Q: How does a small helical binder grip a site where exposed hydrophobic side chains lie beside arginines and polar groups? The target is a DUF2147 domain-containing protein from Paracoccus, and the binder is a 93-residue minibinder.

Target: MKLASLLFPLALIAAQPAFAADPLAGIWQTSPGRDGGFGHVQIKPCGAGLCGTVVRTFDASGKAVQASDLGAAILDQVQPTGGGGYGEGRIINPESGRSYTARLTLRGDQLDVGGCILMICRNAGTWQRVE

Starting binder: SEETAYAVFDVVRGMNAAELRQAARNVGRWYRQLRESGEASEEEIEELRLLLEYLRDLIRLAERGEPSEEELQRAFQRYLRRIREVHRRYHGQ

Structure prediction before any mutation:
Amino acid sequence: MKLASLLFPLALIAAQPAFAADPLAGIWQTSPGRDGGFGHVQIKPCGAGLCGTVVRTFDASGKAVQASDLGAAILDQVQPTGGGGYGEGRIINPESGRSYTARLTLRGDQLDVGGCILMICRNAGTWQRVE
Amino acid sequence: SEETAYAVFDVVRGMNAAELRQAARNVGRWYRQLRESGEASEEEIEELRLLLEYLRDLIRLAERGEPSEEELQRAFQRYLRRIREVHRRYHGQ
Repeated sequence: MKLASLLFPLALIAAQPAFAADPLAGIWQTSPGRDGGFGHVQIKPCGAGLCGTVVRTFDASGKAVQASDLGAAILDQVQPTGGGGYGEGRIINPESGRSYTARLTLRGDQLDVGGCILMICRNAGTWQRVE
Repeated sequence: SEETAYAVFDVVRGMNAAELRQAARNVGRWYRQLRESGEASEEEIEELRLLLEYLRDLIRLAERGEPSEEELQRAFQRYLRRIREVHRRYHGQ
């Protein structure tokens, strides 16, 4: 006797919950810039990767302000590379508009953020998870 | 290219000597790989050689202490001028 109750329909693949949300997703506080100001970057899925935009900006005292980089795209289509690493996408310097190959390392609630050009890589800071 | 040179400048300014040495090792390895593979144009190979010379100039400056903005700009302008010369050689202007 075949108990059809043991055959789980493959159609559940299309109904899989969004628990595959990448651990990079969330809100991250940037390292302070030269003026001591910082921002919050929201990282979320976009296309086949993850994108980050500045959603809040703060002065050095931690007061919310309307900085010129509010709304700026910072990360574009970054991809997991394994071991908490992310790359292949772009990181954008909002001051110059120049983009670089993204190089990120997720370590729990910390995110090492950097970029590369011509095999020259620089860590631009360590961001702290806010949400 | 000229755009690439400006992007390099943005990345390397503020690097200390240890960071610059690591960058020079990475670029040097890549340069040797491309030369040996035959997959890169002569223009690309020459631009990488110029990048290595620039990184070496920056290392010398960083080893002498904190370089001034003027010293950094002079080193970059030499690099940029040579990149432009390579472009003219291979593209006629």

A: It has to cover the greasy part while giving the polar part suitable partners. The target's strands and loops present I117, L118, M119 and I120 as a hydrophobic patch, alongside N93, S96, R98, Y100 and R122. Every structure and binding verdict here comes from a prediction of the interface, not a measurement.

Q: Each step builds on the best design so far, the current lead. What does T4→F do in the binder's first helix?

A: Predicted affinity falls sharply. T4 rests against target I117 and L118. Phenylalanine might seem a natural partner for them, but no reliable bound arrangement emerges with it. The ring may be too large, though there are no new contacts to confirm that.

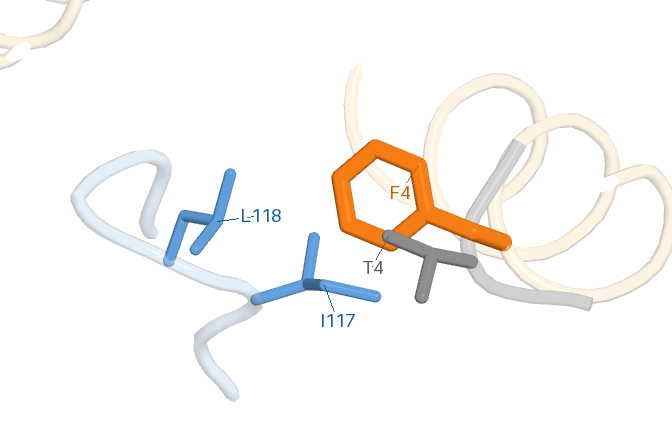
T4→F beside target I117 and L118, with the old side chain gray, the new one orange and target residues blue. In every panel, a dashed line is a polar contact in that particular model; the discussion ignores those that don't recur across predictions.

Q: What about A7→V, a turn along that helix?

A: This swap is predicted to be strongly deleterious. Alanine sits against target Y100 and I117, and so does valine, so the contacts do not explain the loss. Valine branches at its beta carbon, next to the backbone, which may suit this helical position poorly.

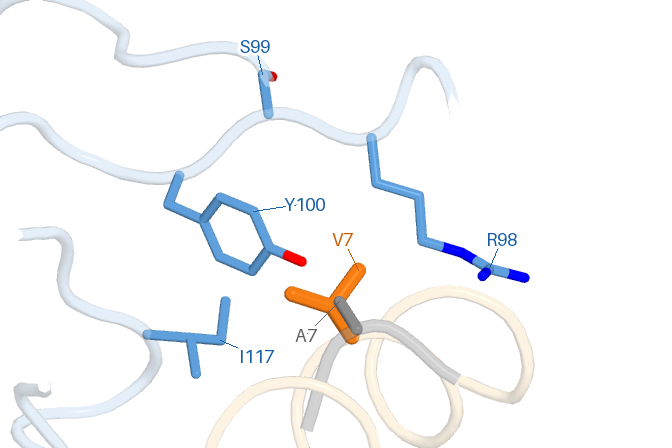
A7→V with target R98, Y100 and I117.

Q: And D10→W, also in the first helix?

A: It is predicted to be damaging. Aspartate forms a salt bridge with target R98 and a hydrogen bond to target Y100. Tryptophan only leans on R98, and binder Y6 loses its contact with that arginine. A broad ring seems a poor exchange for those polar interactions.

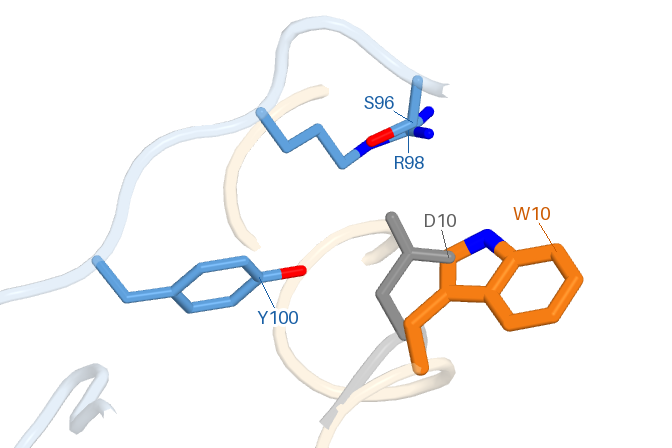
D10→W with target S96, R98 and Y100.

Q: Back at binder position 7, how does A7→I fare?

A: Predicted affinity falls steeply. Where alanine nestles against target Y100 and I117, isoleucine leaves the binder without a dependable placement. It shares valine's beta branch, which strengthens the suspicion that this shape fits badly here.

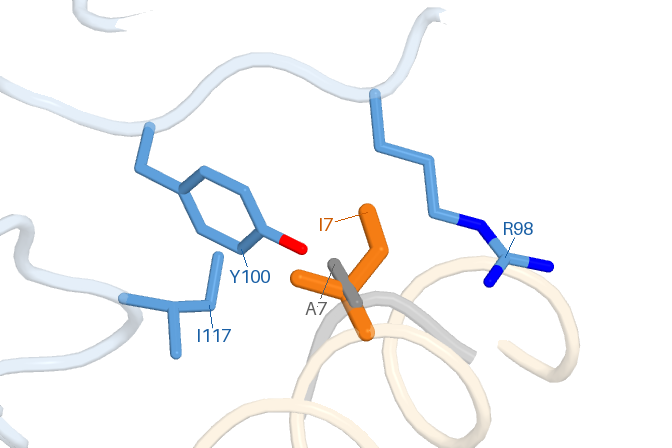
A7→I with target R98, Y100 and I117.

Q: What happens with V8→L in the first helix and L51→Q in the third?

A: Together they are predicted to be severely damaging, so the starting design remains the current lead. V8 touches target I117, while L51 covers target L118 and I120. After the swaps, the bound geometry is uncertain. A polar amide facing that greasy patch is a plausible cause, but neither swap is tested alone.

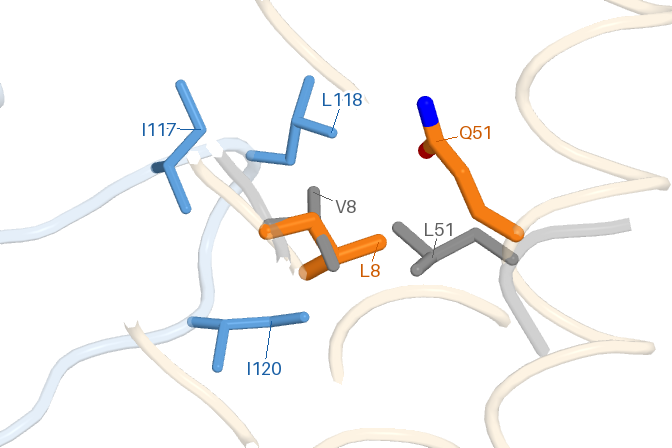
V8→L and L51→Q with target I117, L118 and I120.

Q: How about V11→L in the first helix with W30→Y in the second?

A: The pair is predicted to be beneficial, and both swaps enter the current lead. Like valine, L11 contacts target Y100 and I120 and makes a backbone hydrogen bond to target R122. It gives up target I117 but now presses against C116 and R122. Y30 keeps tryptophan's contact with target M119 and loses the one with L118.

Elsewhere, binder A7 trades its contact with target I117 for a backbone hydrogen bond to Y100, and binder N26 meets target M119. Leucine's longer reach may help seat the helix, but the credit cannot be divided between the swaps.

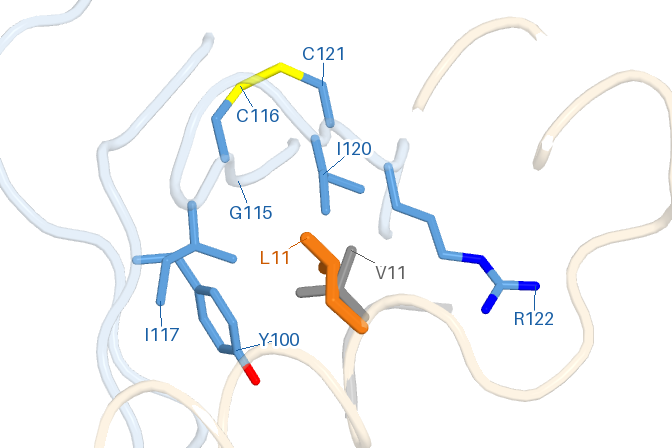
V11→L with target Y100, C116, I117, I120 and R122.

Q: What does M15→F do, in the loop after the binder's first helix?

A: Predicted affinity rises, and F15 is carried forward. Methionine lies against target R122, whereas phenylalanine reaches both R122 and I120. A flat, rigid ring may be well suited to spanning an arginine and a neighboring hydrophobic side chain. The gain comes even though binder L11 loses touch with target C116, and binder V12 with target I120.

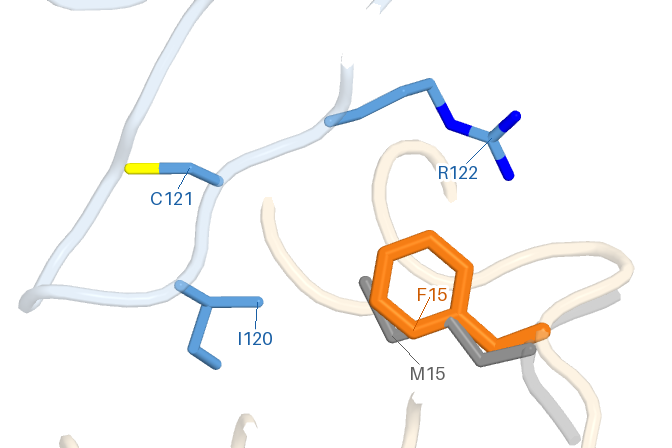
M15→F with target I120, C121 and R122.

Q: And D10→E, which lengthens the binder's acid by one carbon?

A: It is predicted to be advantageous and joins the current lead. Going into this step, D10 rests on target R98 and forms a salt bridge with it. Glutamate still lies along R98 but replaces the bridge with hydrogen bonds to target N93, S96 and Y100. Binder L11 also regains target C116. The extra length probably lets the carboxylate reach this cluster of polar groups.

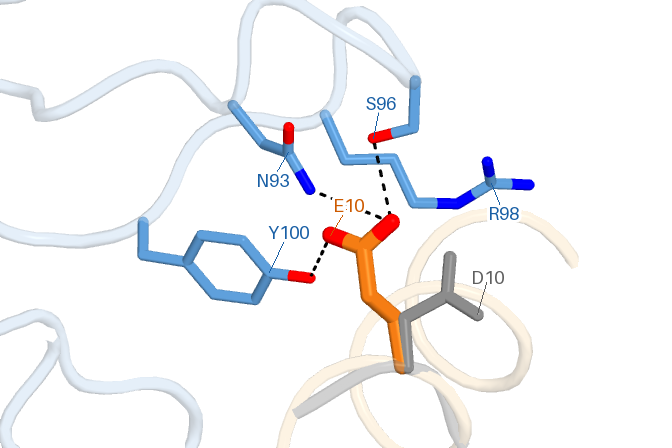
D10→E with target N93, S96, R98 and Y100.

Q: What comes of R13→K in the binder's loop?

A: The swap is predicted to be neutral, so R13 stays. Either residue makes a backbone hydrogen bond to target R122. A bond through the main chain plausibly depends little on which positive side chain is attached.

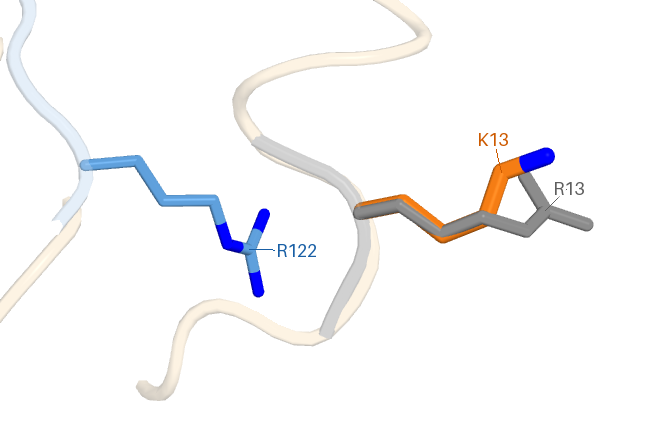
R13→K with target R122.

Q: How does V8→I fare in the first helix?

A: Predicted affinity holds about level, and valine is kept. In the current lead, V8 only grazes target I117 and I120. Isoleucine brushes those and L118 without settling firmly on any. Meanwhile, binder T4 loses target L118 and binder L11 loses target C116, so the added carbon seems to bring no net improvement in packing.

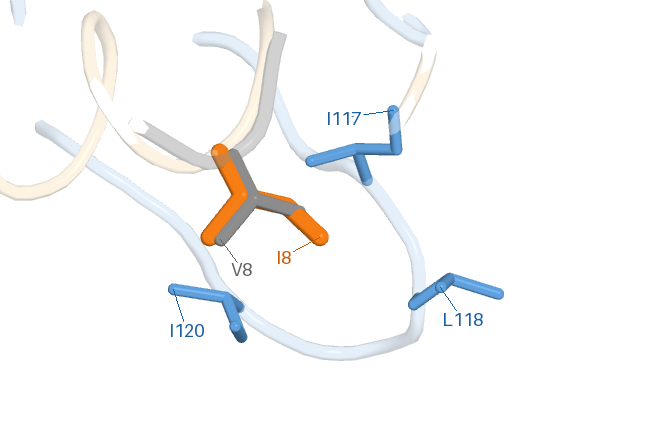
V8→I with target I117, L118 and I120.

Q: What if E10→K reverses the charge at that binder position?

A: That is predicted to be highly deleterious, and glutamate stays. The hydrogen bonds to target N93, S96 and Y100 disappear, and lysine puts a positive charge near target R98. Binder Y6 also comes away from R98, binder A7 loses its bond to Y100, and binder L11 shifts from target C116 to I117. Repulsion on top of lost bonding probably unsettles this stretch of helix.

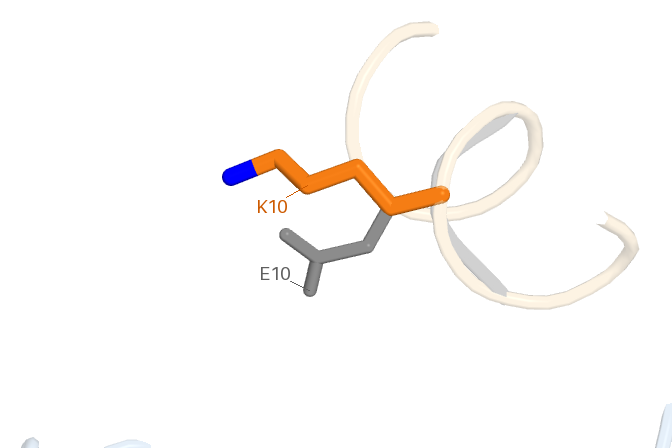
E10→K with the old binder laid onto the new pose and no target residue close enough to be drawn.

Q: What about lysine at a different binder position, A7→K?

A: It is predicted to be tolerated, with no gain to displace the current lead. Lysine keeps alanine's contact and backbone hydrogen bond with target Y100, reaches target R98 and I117, and bonds to the backbone of target S99. Binder E3 gains a salt bridge with R98 too. However, the lysine approaches the positive target R90, which may cancel those additions. Length alone appears to be no obstacle here.

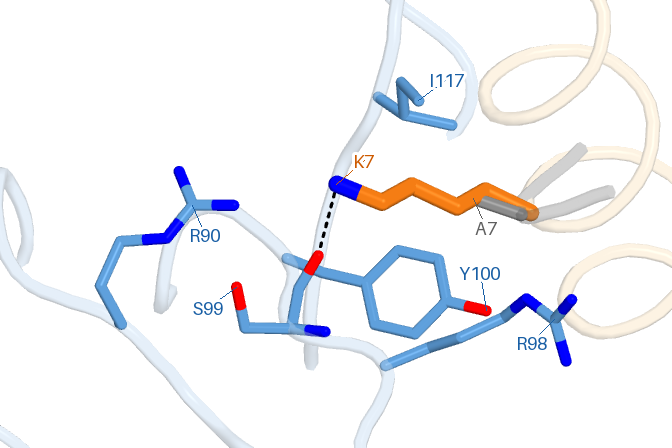
A7→K with target R90, R98, S99, Y100 and I117.

Q: And E10→F in the same helix?

A: Predicted affinity falls, so the swap is dropped. Phenylalanine still lies against target R98, but its ring cannot make glutamate's hydrogen bonds to target N93, S96 and Y100. Binder Y6 loses R98 and binder L11 loses target C116. As with tryptophan, covering the arginine seems insufficient.

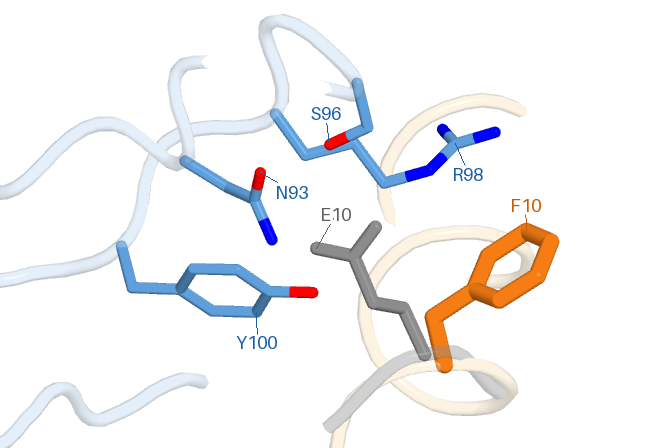
E10→F with target N93, S96, R98 and Y100.

Q: What happens when V8→W accompanies E10→F?

A: The combination is predicted to be very damaging, and neither swap is kept. Tryptophan turns valine's glancing touches into fuller contact with target I117, L118 and I120. F10 rests on target R98 and makes a backbone hydrogen bond to target R122, but glutamate's polar network is gone.

The surroundings shift as well. Binder N26 gains target I120 and a bond to the backbone of L118, binder T4 loses L118, and binder L11 exchanges packing against target C116 and R122 for I117. Since the loss exceeds that from E10→F alone, the bulky tryptophan may be distorting the fit in this combination.

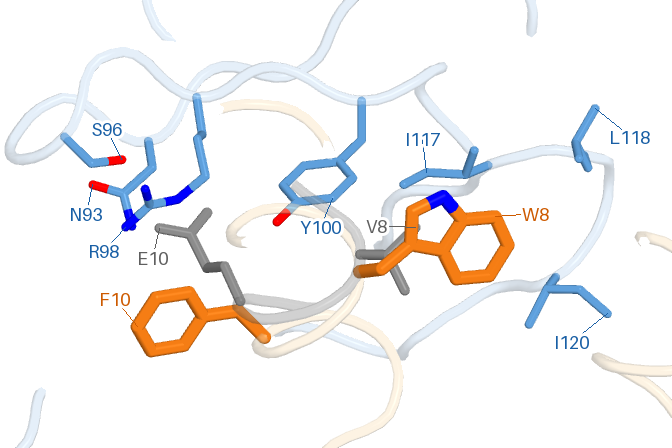
V8→W and E10→F with target N93, S96, R98, Y100, I117, L118 and I120.

Q: How does the binder take A7→M?

A: Predicted affinity is essentially unchanged, and alanine remains. Methionine preserves the contact and backbone bond with target Y100 and adds contacts with target R98 and I117, while binder E3 pairs with R98. The contacts do not show why this brings no gain, though ordering a flexible side chain may carry a cost.

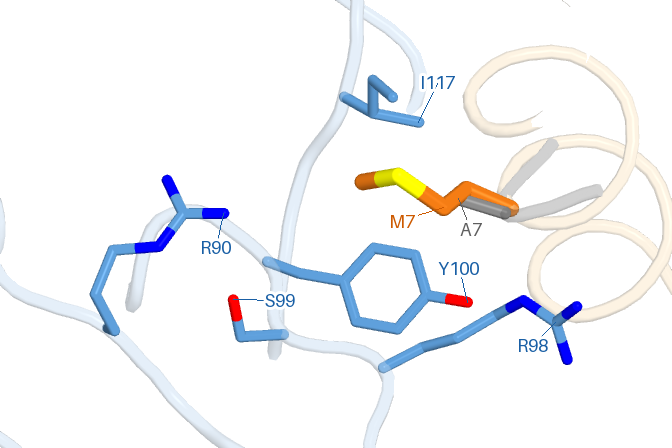
A7→M with target R90, R98, S99, Y100 and I117.

Q: What about A7→G in the helix together with R13→K in the loop?

A: The pair is predicted to be neutral, leaving the current lead in place. Glycine loses alanine's packing against target Y100 but retains the backbone bond, and K13 retains the backbone bond to target R122. Binder V8 and L11 settle onto target I117, while binder F15 loses target I120. Alanine's methyl group seems dispensable here, perhaps because its neighbors compensate.

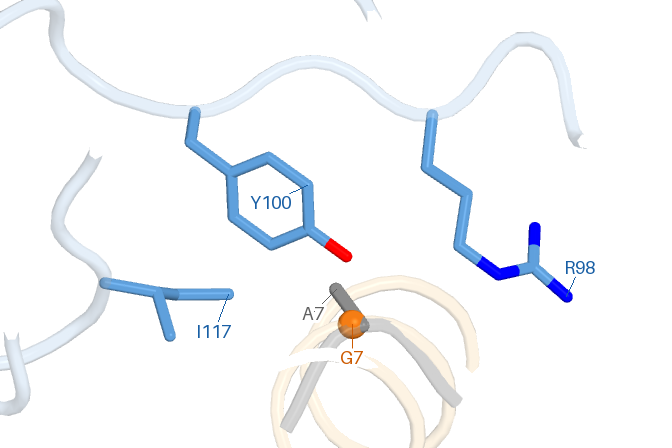
A7→G with target R98, Y100 and I117.

Q: And L55→I in the binder's third helix?

A: It is predicted to be tolerated without improving anything, so leucine stays. Both isomers touch target I120, suggesting that either shape supplies the hydrophobic cover needed there.

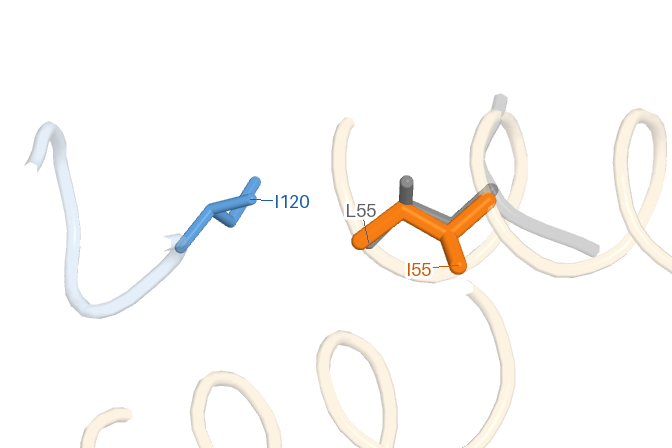
L55→I with target I120.

Q: Which design comes out best overall?

A: The one carrying V11→L, W30→Y, M15→F and D10→E. Its predicted affinity is far above that of the start, and its interface is modelled with confidence.

Final binder: SEETAYAVFELVRGFNAAELRQAARNVGRYYRQLRESGEASEEEIEELRLLLEYLRDLIRLAERGEPSEEELQRAFQRYLRRIREVHRRYHGQ

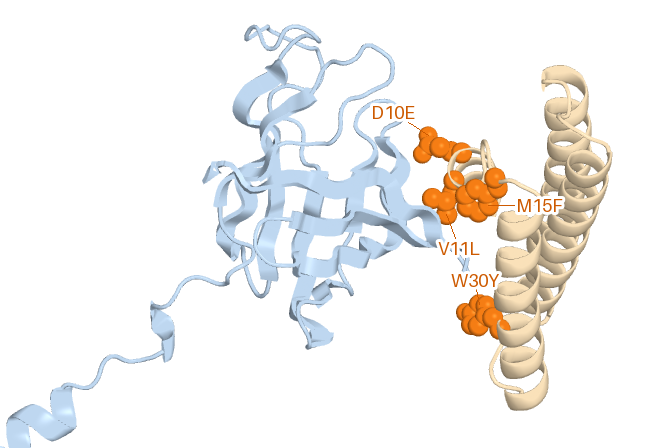
The whole final complex, with the target pale blue, the binder pale orange and side chains that differ from the start as orange spheres.

Q: What does this target want from a binder?

A: The predictions favor hydrophobic cover around target I120, supplied by binder L11, F15, A23, V27, L51 and L55. Binder T4, L48 and L51 meet target L118, while binder N26 and Y30 meet target M119. Phenylalanine is preferred to methionine at binder position 15, and L11 and Y30 are supported only as a pair.

On the polar side, they favor glutamate at binder position 10, reaching target N93, S96 and Y100 and lying against R98 along with binder Y6. Backbone hydrogen bonds tie binder position 7 to target Y100, and binder positions 11 and 13 to target R122. Alanine suffices at position 7, where glycine and long unbranched chains are also tolerated.

They disfavor aromatic or positive side chains at binder position 10, phenylalanine at 4, and beta branching at 7, although that branching is tested only in the starting design. Tryptophan at 8 and glutamine at 51 also look risky, with evidence only from paired swaps. Extra contacts alone do not reliably raise predicted affinity at this site.